# An antibody Fv against leucine-responsive regulatory protein

Target, leucine-responsive regulatory protein from Gammaproteobacteria: MELSERVGLSPSATLRRVQDLERKGVIKGYRAVLDNQQMGVGFVAYVSIGLASHSKHAQLGFEEHVRFVDQVVECHNITGSNEYLLRVETQDLAAYKAFHADVLGECEHVKAITTMVVMDTPKDER

Starting Fv: VH: EVQLLESGGGLVQPGGSLRLSCAASGFSFDVYPMSWVRQAPGKGLEWVSAITSLSRRIYYADSVKGRFTISRDNSKNTLYLQMNSLRAEDTAVYYCAKRGFSKRGLSFWGQGTLVTVSS VL: DIQMTQSPSSLSASVGDRVTITCRASQSVLNFFNWYQQKPGKAPKLLIYAGDKLESGVPSRFSGSGSGTDFTLTISSLQPEDFATYYCQQSITLQTTFGQGTKVEIK

Folding the sequences together gives this model.
């Protein structure tokens, strides 16, 4: 209903267009945009990860390592000197320290960890 | 030292309910996926349910879907299994297990708690 | 659903024997594959992870091999404390599955 106002179509015409995009695979899904403060997320960091090896074994090992750790909300294979960029969200710095020590510190493939703490997010249009 | 201590097992009639608890200590509980695995008397291991570190994804074996609910309280370092509509075939020792990293599968197991479902 | 088929279901062996247990997955699990030991009245214990790696504290007489669909657990010289039931497991997802078990008994 809000979308139909923005695109200038009736609600039924808007629904048909959205369904067409979903059928074509242009729309892959939906998710809510949540307020971090209300969800108890007080610490956000981007973490650059360098692996000891560029082998597929090391990459798959790292990706499996973080796959089911919900604190890792994004994992990107990137170019440059390091192999991965993570977005990590935790309750606070103490929780991040536990994540850093237990998740990242227990991964045999990880050689380098650079934590970049998010101070502010003045634009977020993802 | 990693410890997992299950409790809440016992004797219950068919159609009844039980809630299992698993108290965890000696590791950072909130970063590890957790699982329940059961073993009927004299039988093999059967995976029951799993939950991710912050409960964002939850999985059940087909044999328990709709009847069992896995949950966790990370502030209390405790894993739960709510079992409803119990059947005789649910009789088993129920193990709490921690998923390890580096392809270790279920790296640490509690001692289990016995659930008996009979008239 | 990935089925794990273990062979044999039981075996009898003497102390000092070489024992081989096999496990076959219904589809490739790469090396997301583990072996567990369970003694009567005890919880299972991880022996081998990632197909061929020994968990800490596991004696070197245990070894694992294989990848993809076919995996083998070998005990090179069976000891009295090795009489137990052994389970294979795929761990490629959280919806893990176990083989039916292999009971190793004293001959």
């Amino acid at each position: 209903m809000e979308l139909s106002e923005r695109v200038g179509l009736s609600p039924s015409a808007t629904l048909r267009r959205v369904q067409d995009l979903e059928r074509k695979g242009v729309i892959k899904g939906y998710r809510a945009v949540l307020d971090n403060q209300q969800m108890g997320v007080g610490f956000v960091a981007y973490v650059s990860i360098g692996l000891a090896s560029h082998s597929k074994h090391a990459q798959l090992g790292f990706e499996e390592h973080v796959r089911f750790v919900d604190q890792v909300v994004e994992c990107h294979n990137i170019t440059g000197s390091n192999e991965y960029l993570l977005r990590v969200e935790t309750q606070d710095l103490a929780a991040y320290k536990a994540f850093h020590a237990d998740v990242l510190g227990e991964c045999e493939h990880v050689k380098a960890i650079t934590t970049m703490v998010v101070m502010d997010t003045p634009k977020d249009e993802r | 030292e990693v410890q997992l201590l299950e409790s809440g097992g016992g004797l219950v009639q068919p159609g009844g309910s039980l809630r299992l608890s698993c108290a965890a200590s000696g590791f950072s509980f909130d970063v590890y996926p957790m699982s329940w695995v059961r073993q009927a008397p004299g039988k093999g291991l059967e995976w029951v349910s799993a939950i991710t570190s912050l409960s964002r994804r939850i999985y059940y074996a087909d044999s328990v879907k709709g009847r069992f609910t896995i949950s966790r309280d990370n502030s209390k370092n405790t894993l739960y299994l709510q079992m409803n509509s119990l059947r005789a075939e649910d009789t088993a020792v129920y193990y709490c297990a921690k998923r390890g990293f580096s392809k270790r599968g279920l790296s640490f197991w509690g001692q289990g708690t016995l659930v008996t479902v009979s008239s | 659903d990935i089925q794990m088929t273990q062979s044999p279901s039981s075996l009898s062996a003497s102390v000092g024997d070489r024992v081989t247990i096999t496990c076959r997955a219904s589809q490739s699990v790469l090396n997301f594959f583990n072996w567990y030991q369970q003694k009567p009245g005890k919880a299972p214990k991880l022996l081998i992870y990632a197909g061929d790696k020994l968990e800490s504290g596991v004696p070197s007489r245990f070894s694992g091999s294989g990848s993809g669909t076919d995996f083998t657990l070998t005990i090179s010289s069976l000891q009295p404390e090795d009489f137990a039931t052994y389970y294979c497991q795929q761990s490629i997802t959280l919806q893990t599955t176990f083989g039916q078990g292999t009971k190793v008994e004293i001959k």

The site centred on a target loop, F68 to Q71, flanked by helical residues that included E64, H65, D102 and V103. In the starting design, heavy-chain CDR-H2 formed hydrogen bonds around target D70, while CDR-H1 and CDR-H3 reached the helices. Light-chain F32 and L94 rested against target E64 and F68, respectively. Residues are numbered sequentially along each chain, not by an antibody scheme.

None of these antibodies was made or assayed; all structures and binding outcomes were computed.

## CDR-H2 and CDR-H3 around the target loop

Where heavy-chain S53→D was made, predicted affinity slipped below that of the starting design. The serine had hydrogen-bonded to target Q71 and the backbone of target D70. Aspartate kept both bonds and added packing against target V69 and D70, but it placed a negative charge beside D70, and that repulsion probably outweighed the added contact. Heavy-chain P33 and R99 also lost their packing against target F68. The starting design remained the current lead.

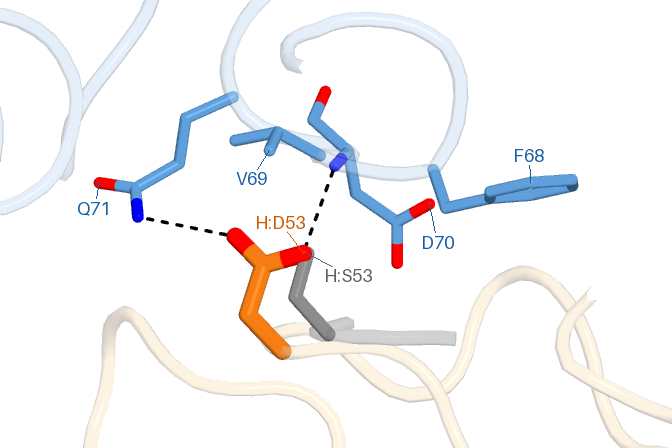
Heavy-chain S53→D, with the old side chain in gray, the new one in orange, and target F68, V69, D70 and Q71 in blue. The close-ups each come from a single predicted structure, whose polar contacts are dashed; the text counts only contacts that most of the models share.

Heavy-chain F101→G, in CDR-H3, amounted to a loss for predicted binding. The phenylalanine ring had lain against target H65, V69 and V103, bridging the loop and the helices. Glycine only grazed target H65, D102 and E106, and light-chain F32 no longer rested on target E64. Removing the ring probably left a largely hydrophobic patch uncovered, and phenylalanine was retained.

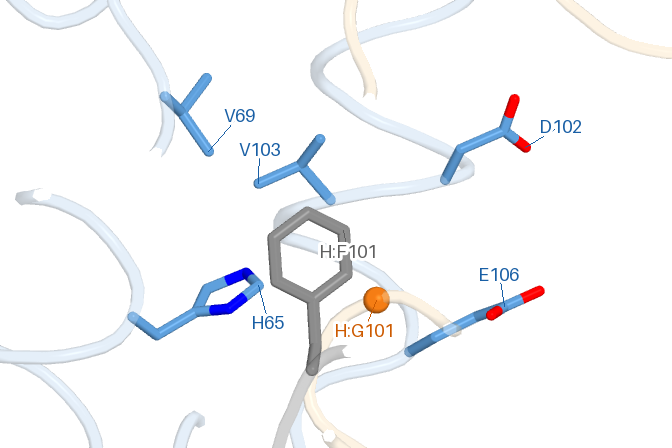
Heavy-chain F101→G with target H65, V69, D102, V103 and E106.

Against the current lead, the heavy-chain L54→T mutant lost heavily on predicted affinity. This CDR-H2 leucine had packed against target D70 and Q71 while its backbone hydrogen-bonded to D70. The mutant could not be placed reliably on the target, so no new contacts could be read. Threonine is shorter, more polar and branched at the β-carbon, any of which might have unsettled the loop. The replacement was dropped.

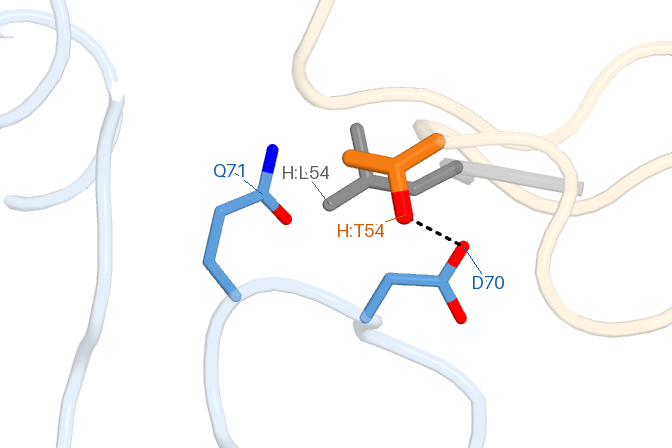
Heavy-chain L54→T with target D70 and Q71.

Heavy-chain R56→Y appeared binding-neutral in the model. Both residues packed against target D70 and bonded to it through their own backbone, although tyrosine lacked the arginine's additional hydrogen bond to the D70 backbone. This suggested that the shared contacts mattered more than the identity of the side chain. The current lead kept arginine.

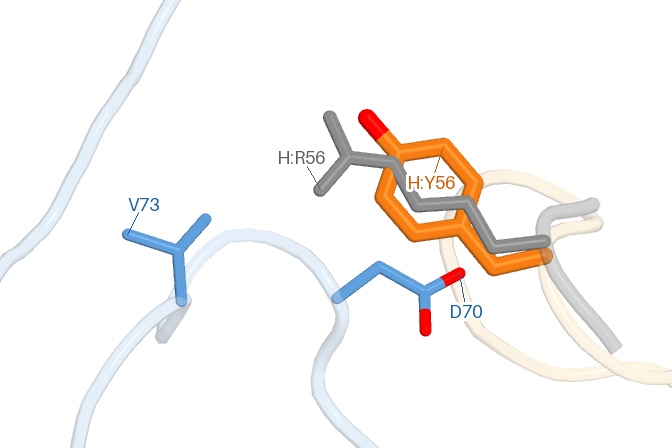
Heavy-chain R56→Y with target D70 and V73.

The mutant bearing heavy-chain L54→V was predicted to hold the target less well than the current lead. Valine preserved the backbone hydrogen bond and packing at target D70 but no longer lay against Q71, and heavy-chain T52 lost its packing on target F68. Hydrophobic character alone thus seemed insufficient, perhaps because valine, like threonine, is short and β-branched. Leucine stayed.

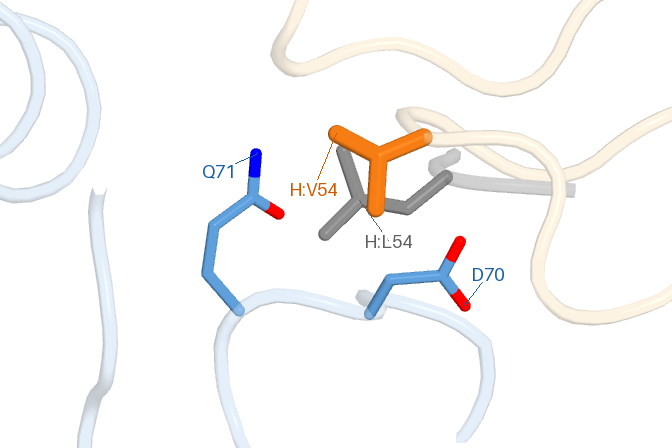
Heavy-chain L54→V with target D70 and Q71.

## CDR-H1 and the helical surface

Heavy-chain V31→L was expected to come out ahead of the current lead if tested. Valine had packed only against target V103, whereas leucine reached target Q71, A98, F99 and D102. The longer nonpolar side chain probably filled the space between loop and helix more completely. Elsewhere, light-chain N31 gained a hydrogen bond and packing with target H57, and heavy-chain R57 no longer sat near the like-charged target R67. This mutant became the current lead.

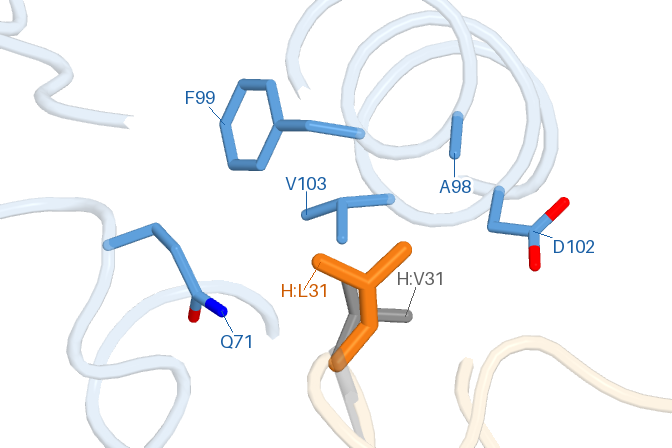
Heavy-chain V31→L with target Q71, A98, F99, D102 and V103.

## CDR-H3 and the light-chain rim

With heavy-chain S107→D, predicted affinity was preserved. Neither serine nor aspartate made a stable contact with the target from this CDR-H3 position, so the new charge was probably too distant to matter. It was not carried forward.

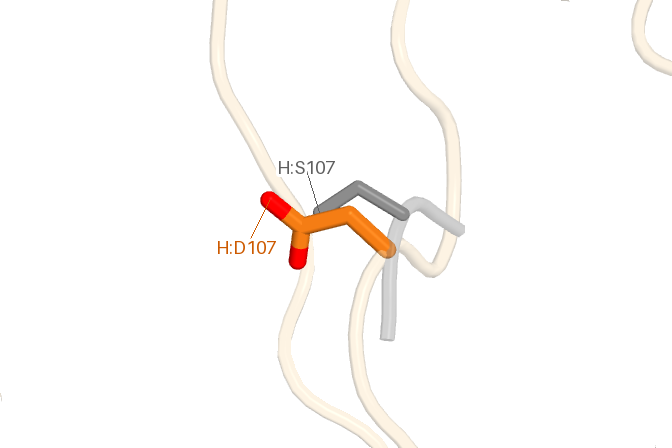
Heavy-chain S107→D, with no target residue near enough to be drawn.

Light-chain I92→R, in CDR-L3, made little difference to computed binding. Isoleucine had only brushed target E64, and arginine made similarly faint contact with target L60, E64 and F68, without forming a salt bridge. Heavy-chain R57 again lay near target R67. An opposite charge near E64 apparently offered little without a settled pairing, and isoleucine was kept.

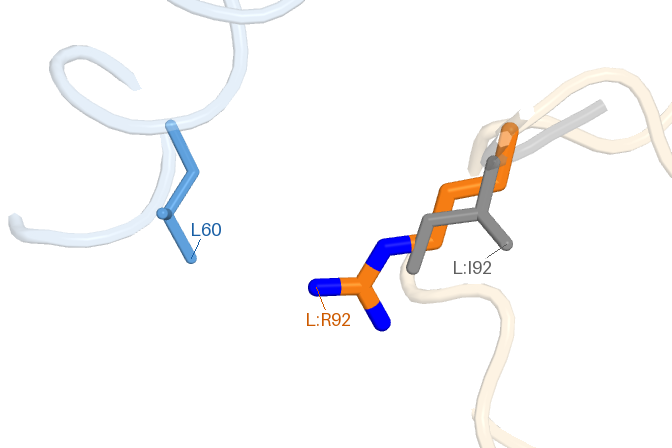
Light-chain I92→R with target L60.

The light-chain N31→Q mutant roughly tied with the current lead on predicted affinity. Either amide at this CDR-L1 position hydrogen-bonded to target H57 and packed against it, so the extra methylene seemed to be tolerated. A new hydrogen bond from heavy-chain K103 to the same histidine brought no evident benefit. The current lead was unchanged.

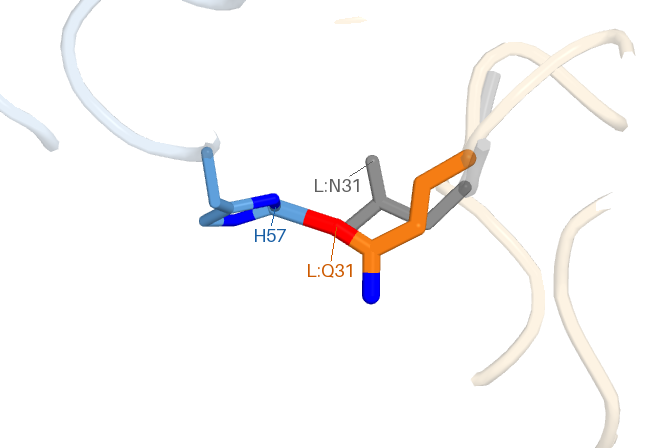
Light-chain N31→Q with target H57.

## CDR-H2 and CDR-L2 near acidic target residues

Heavy-chain L54→E appeared to hurt modelled binding. Glutamate retained the leucine's backbone bond to target D70 and its packing against D70 and Q71, and it added a hydrogen bond to Q71. The contacts therefore did not explain the loss. One possibility was the cost of partly burying a carboxylate next to an acidic part of the target. Leucine was again retained.

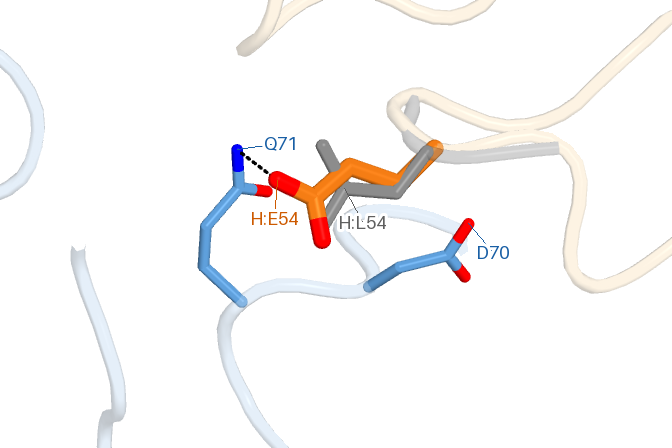
Heavy-chain L54→E with target D70 and Q71.

The Fv bearing light-chain K53→Q was predicted to bind about as well as the current lead. The CDR-L2 lysine had only skimmed target E108, and glutamine made no lasting contact. The positive charge seemed to have contributed little, and the replacement was not adopted.

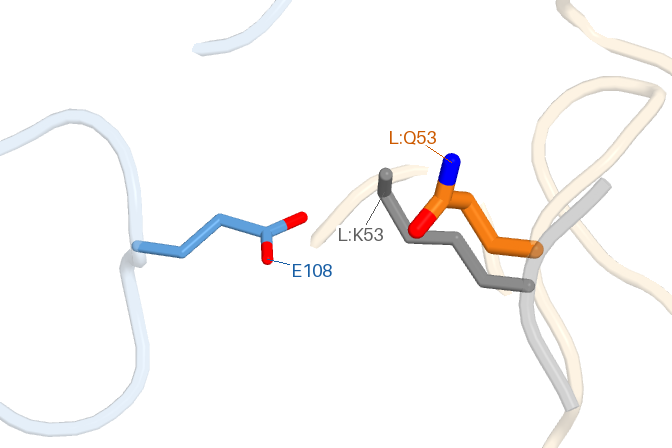
Light-chain K53→Q with target E108.

## The heavy-chain loops across the site

In a test, heavy-chain L31→I would be expected to fall behind the current lead. Isoleucine kept the packing against target A98 and D102 but gave up Q71 and F99. CDR-H2 also shifted: heavy-chain S53 lost its bond to the target D70 backbone, and heavy-chain L54 its packing on target Q71. A new salt bridge between heavy-chain R104 and target E106 evidently did not compensate. Since leucine outperformed both its isomer and valine, branching farther from the backbone probably suited this surface. Leucine stayed in place.

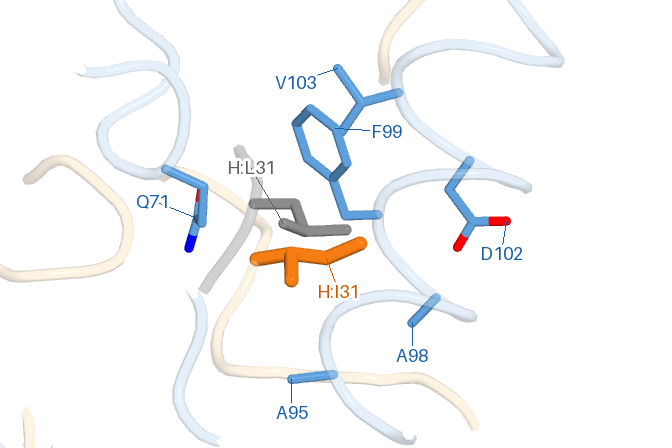
Heavy-chain L31→I with target Q71, A95, A98, F99, D102 and V103.

Where heavy-chain S53→G was made, predicted affinity climbed. The serine's hydrogen bonds to target Q71 and the D70 backbone disappeared, leaving only a glancing contact with D70. Heavy-chain P33 and R99 lost their packing on target F68, as they had with aspartate, so that change did not distinguish the two outcomes. The contacts did not account for the gain, though glycine may have let CDR-H2 settle around target D70 with less strain or crowding. This mutant became the current lead, with heavy-chain L31 still in place.

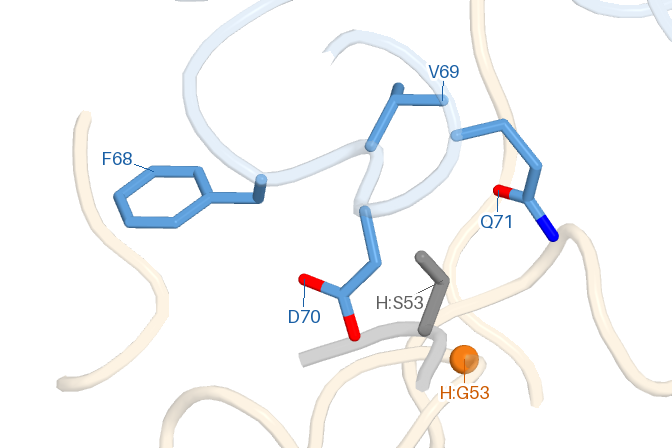
Heavy-chain S53→G with target F68, V69, D70 and Q71.

Heavy-chain S102→G, in CDR-H3, represented a gain for predicted binding. Serine had hydrogen-bonded to the backbone of target E106, whereas glycine lay lightly against target E64 and H65. Heavy-chain L31 gained packing on target V103, and the backbone of light-chain I92 bonded to target R67, although heavy-chain Y32 lost its packing on target D102. The benefit may therefore have been indirect, with a more flexible loop allowing the Fv to reseat. The replacement was kept.

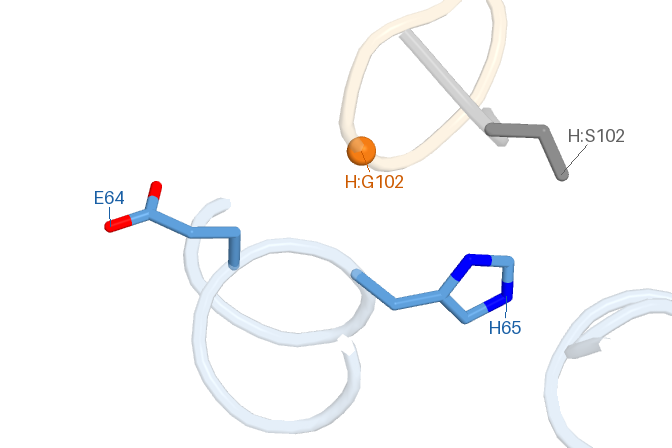
Heavy-chain S102→G with target E64 and H65, the previous binder superimposed on the new pose.

## The interface as a whole

The best design combined heavy-chain V31→L + S53→G + S102→G and was predicted to bind far better than the starting Fv, with a confidently modelled interface.

Final Fv: VH: EVQLLESGGGLVQPGGSLRLSCAASGFSFDLYPMSWVRQAPGKGLEWVSAITGLSRRIYYADSVKGRFTISRDNSKNTLYLQMNSLRAEDTAVYYCAKRGFGKRGLSFWGQGTLVTVSS VL: DIQMTQSPSSLSASVGDRVTITCRASQSVLNFFNWYQQKPGKAPKLLIYAGDKLESGVPSRFSGSGSGTDFTLTISSLQPEDFATYYCQQSITLQTTFGQGTKVEIK

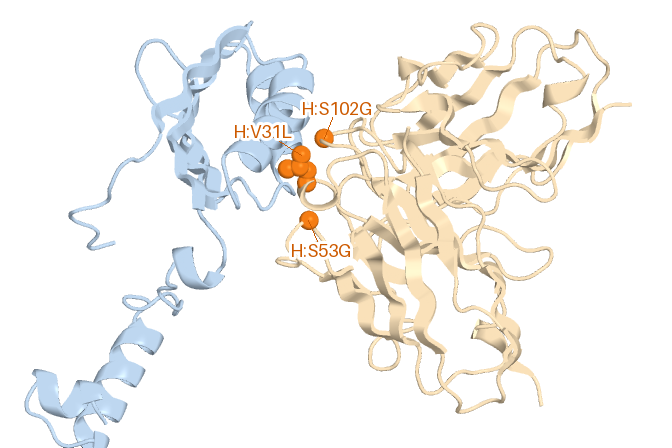
The whole final complex, with the target in pale blue, the binder in pale orange and the side chains that differ from the start as orange spheres.

The predictions favored a binder anchored by three heavy-chain features. The first was a CDR-H2 loop that surrounded target D70 with hydrogen bonds, from heavy-chain T52 and the backbone of residues 54 to 56, while leucine at 54 covered target D70 and Q71. The second was leucine at heavy-chain 31, spanning target Q71 and the helical residues A98, F99, D102 and V103. The third was the large aromatic side chain of heavy-chain F101, set against target H65, V69, D102 and V103. Beside these anchors, glycine was favored over serine at heavy-chain 53 and 102, even at the cost of hydrogen bonds.

The predictions argued against acidic residues at heavy-chain 53 and 54, β-branched residues at heavy-chain 31 and 54, and stripping the side chain from heavy-chain 101. Heavy-chain 56 and 107 and light-chain 31, 53 and 92 each tolerated the one replacement tried, without gain. Overall, the models favored well-fitted nonpolar side chains, flexible neighbors and an intact set of backbone hydrogen bonds to target D70.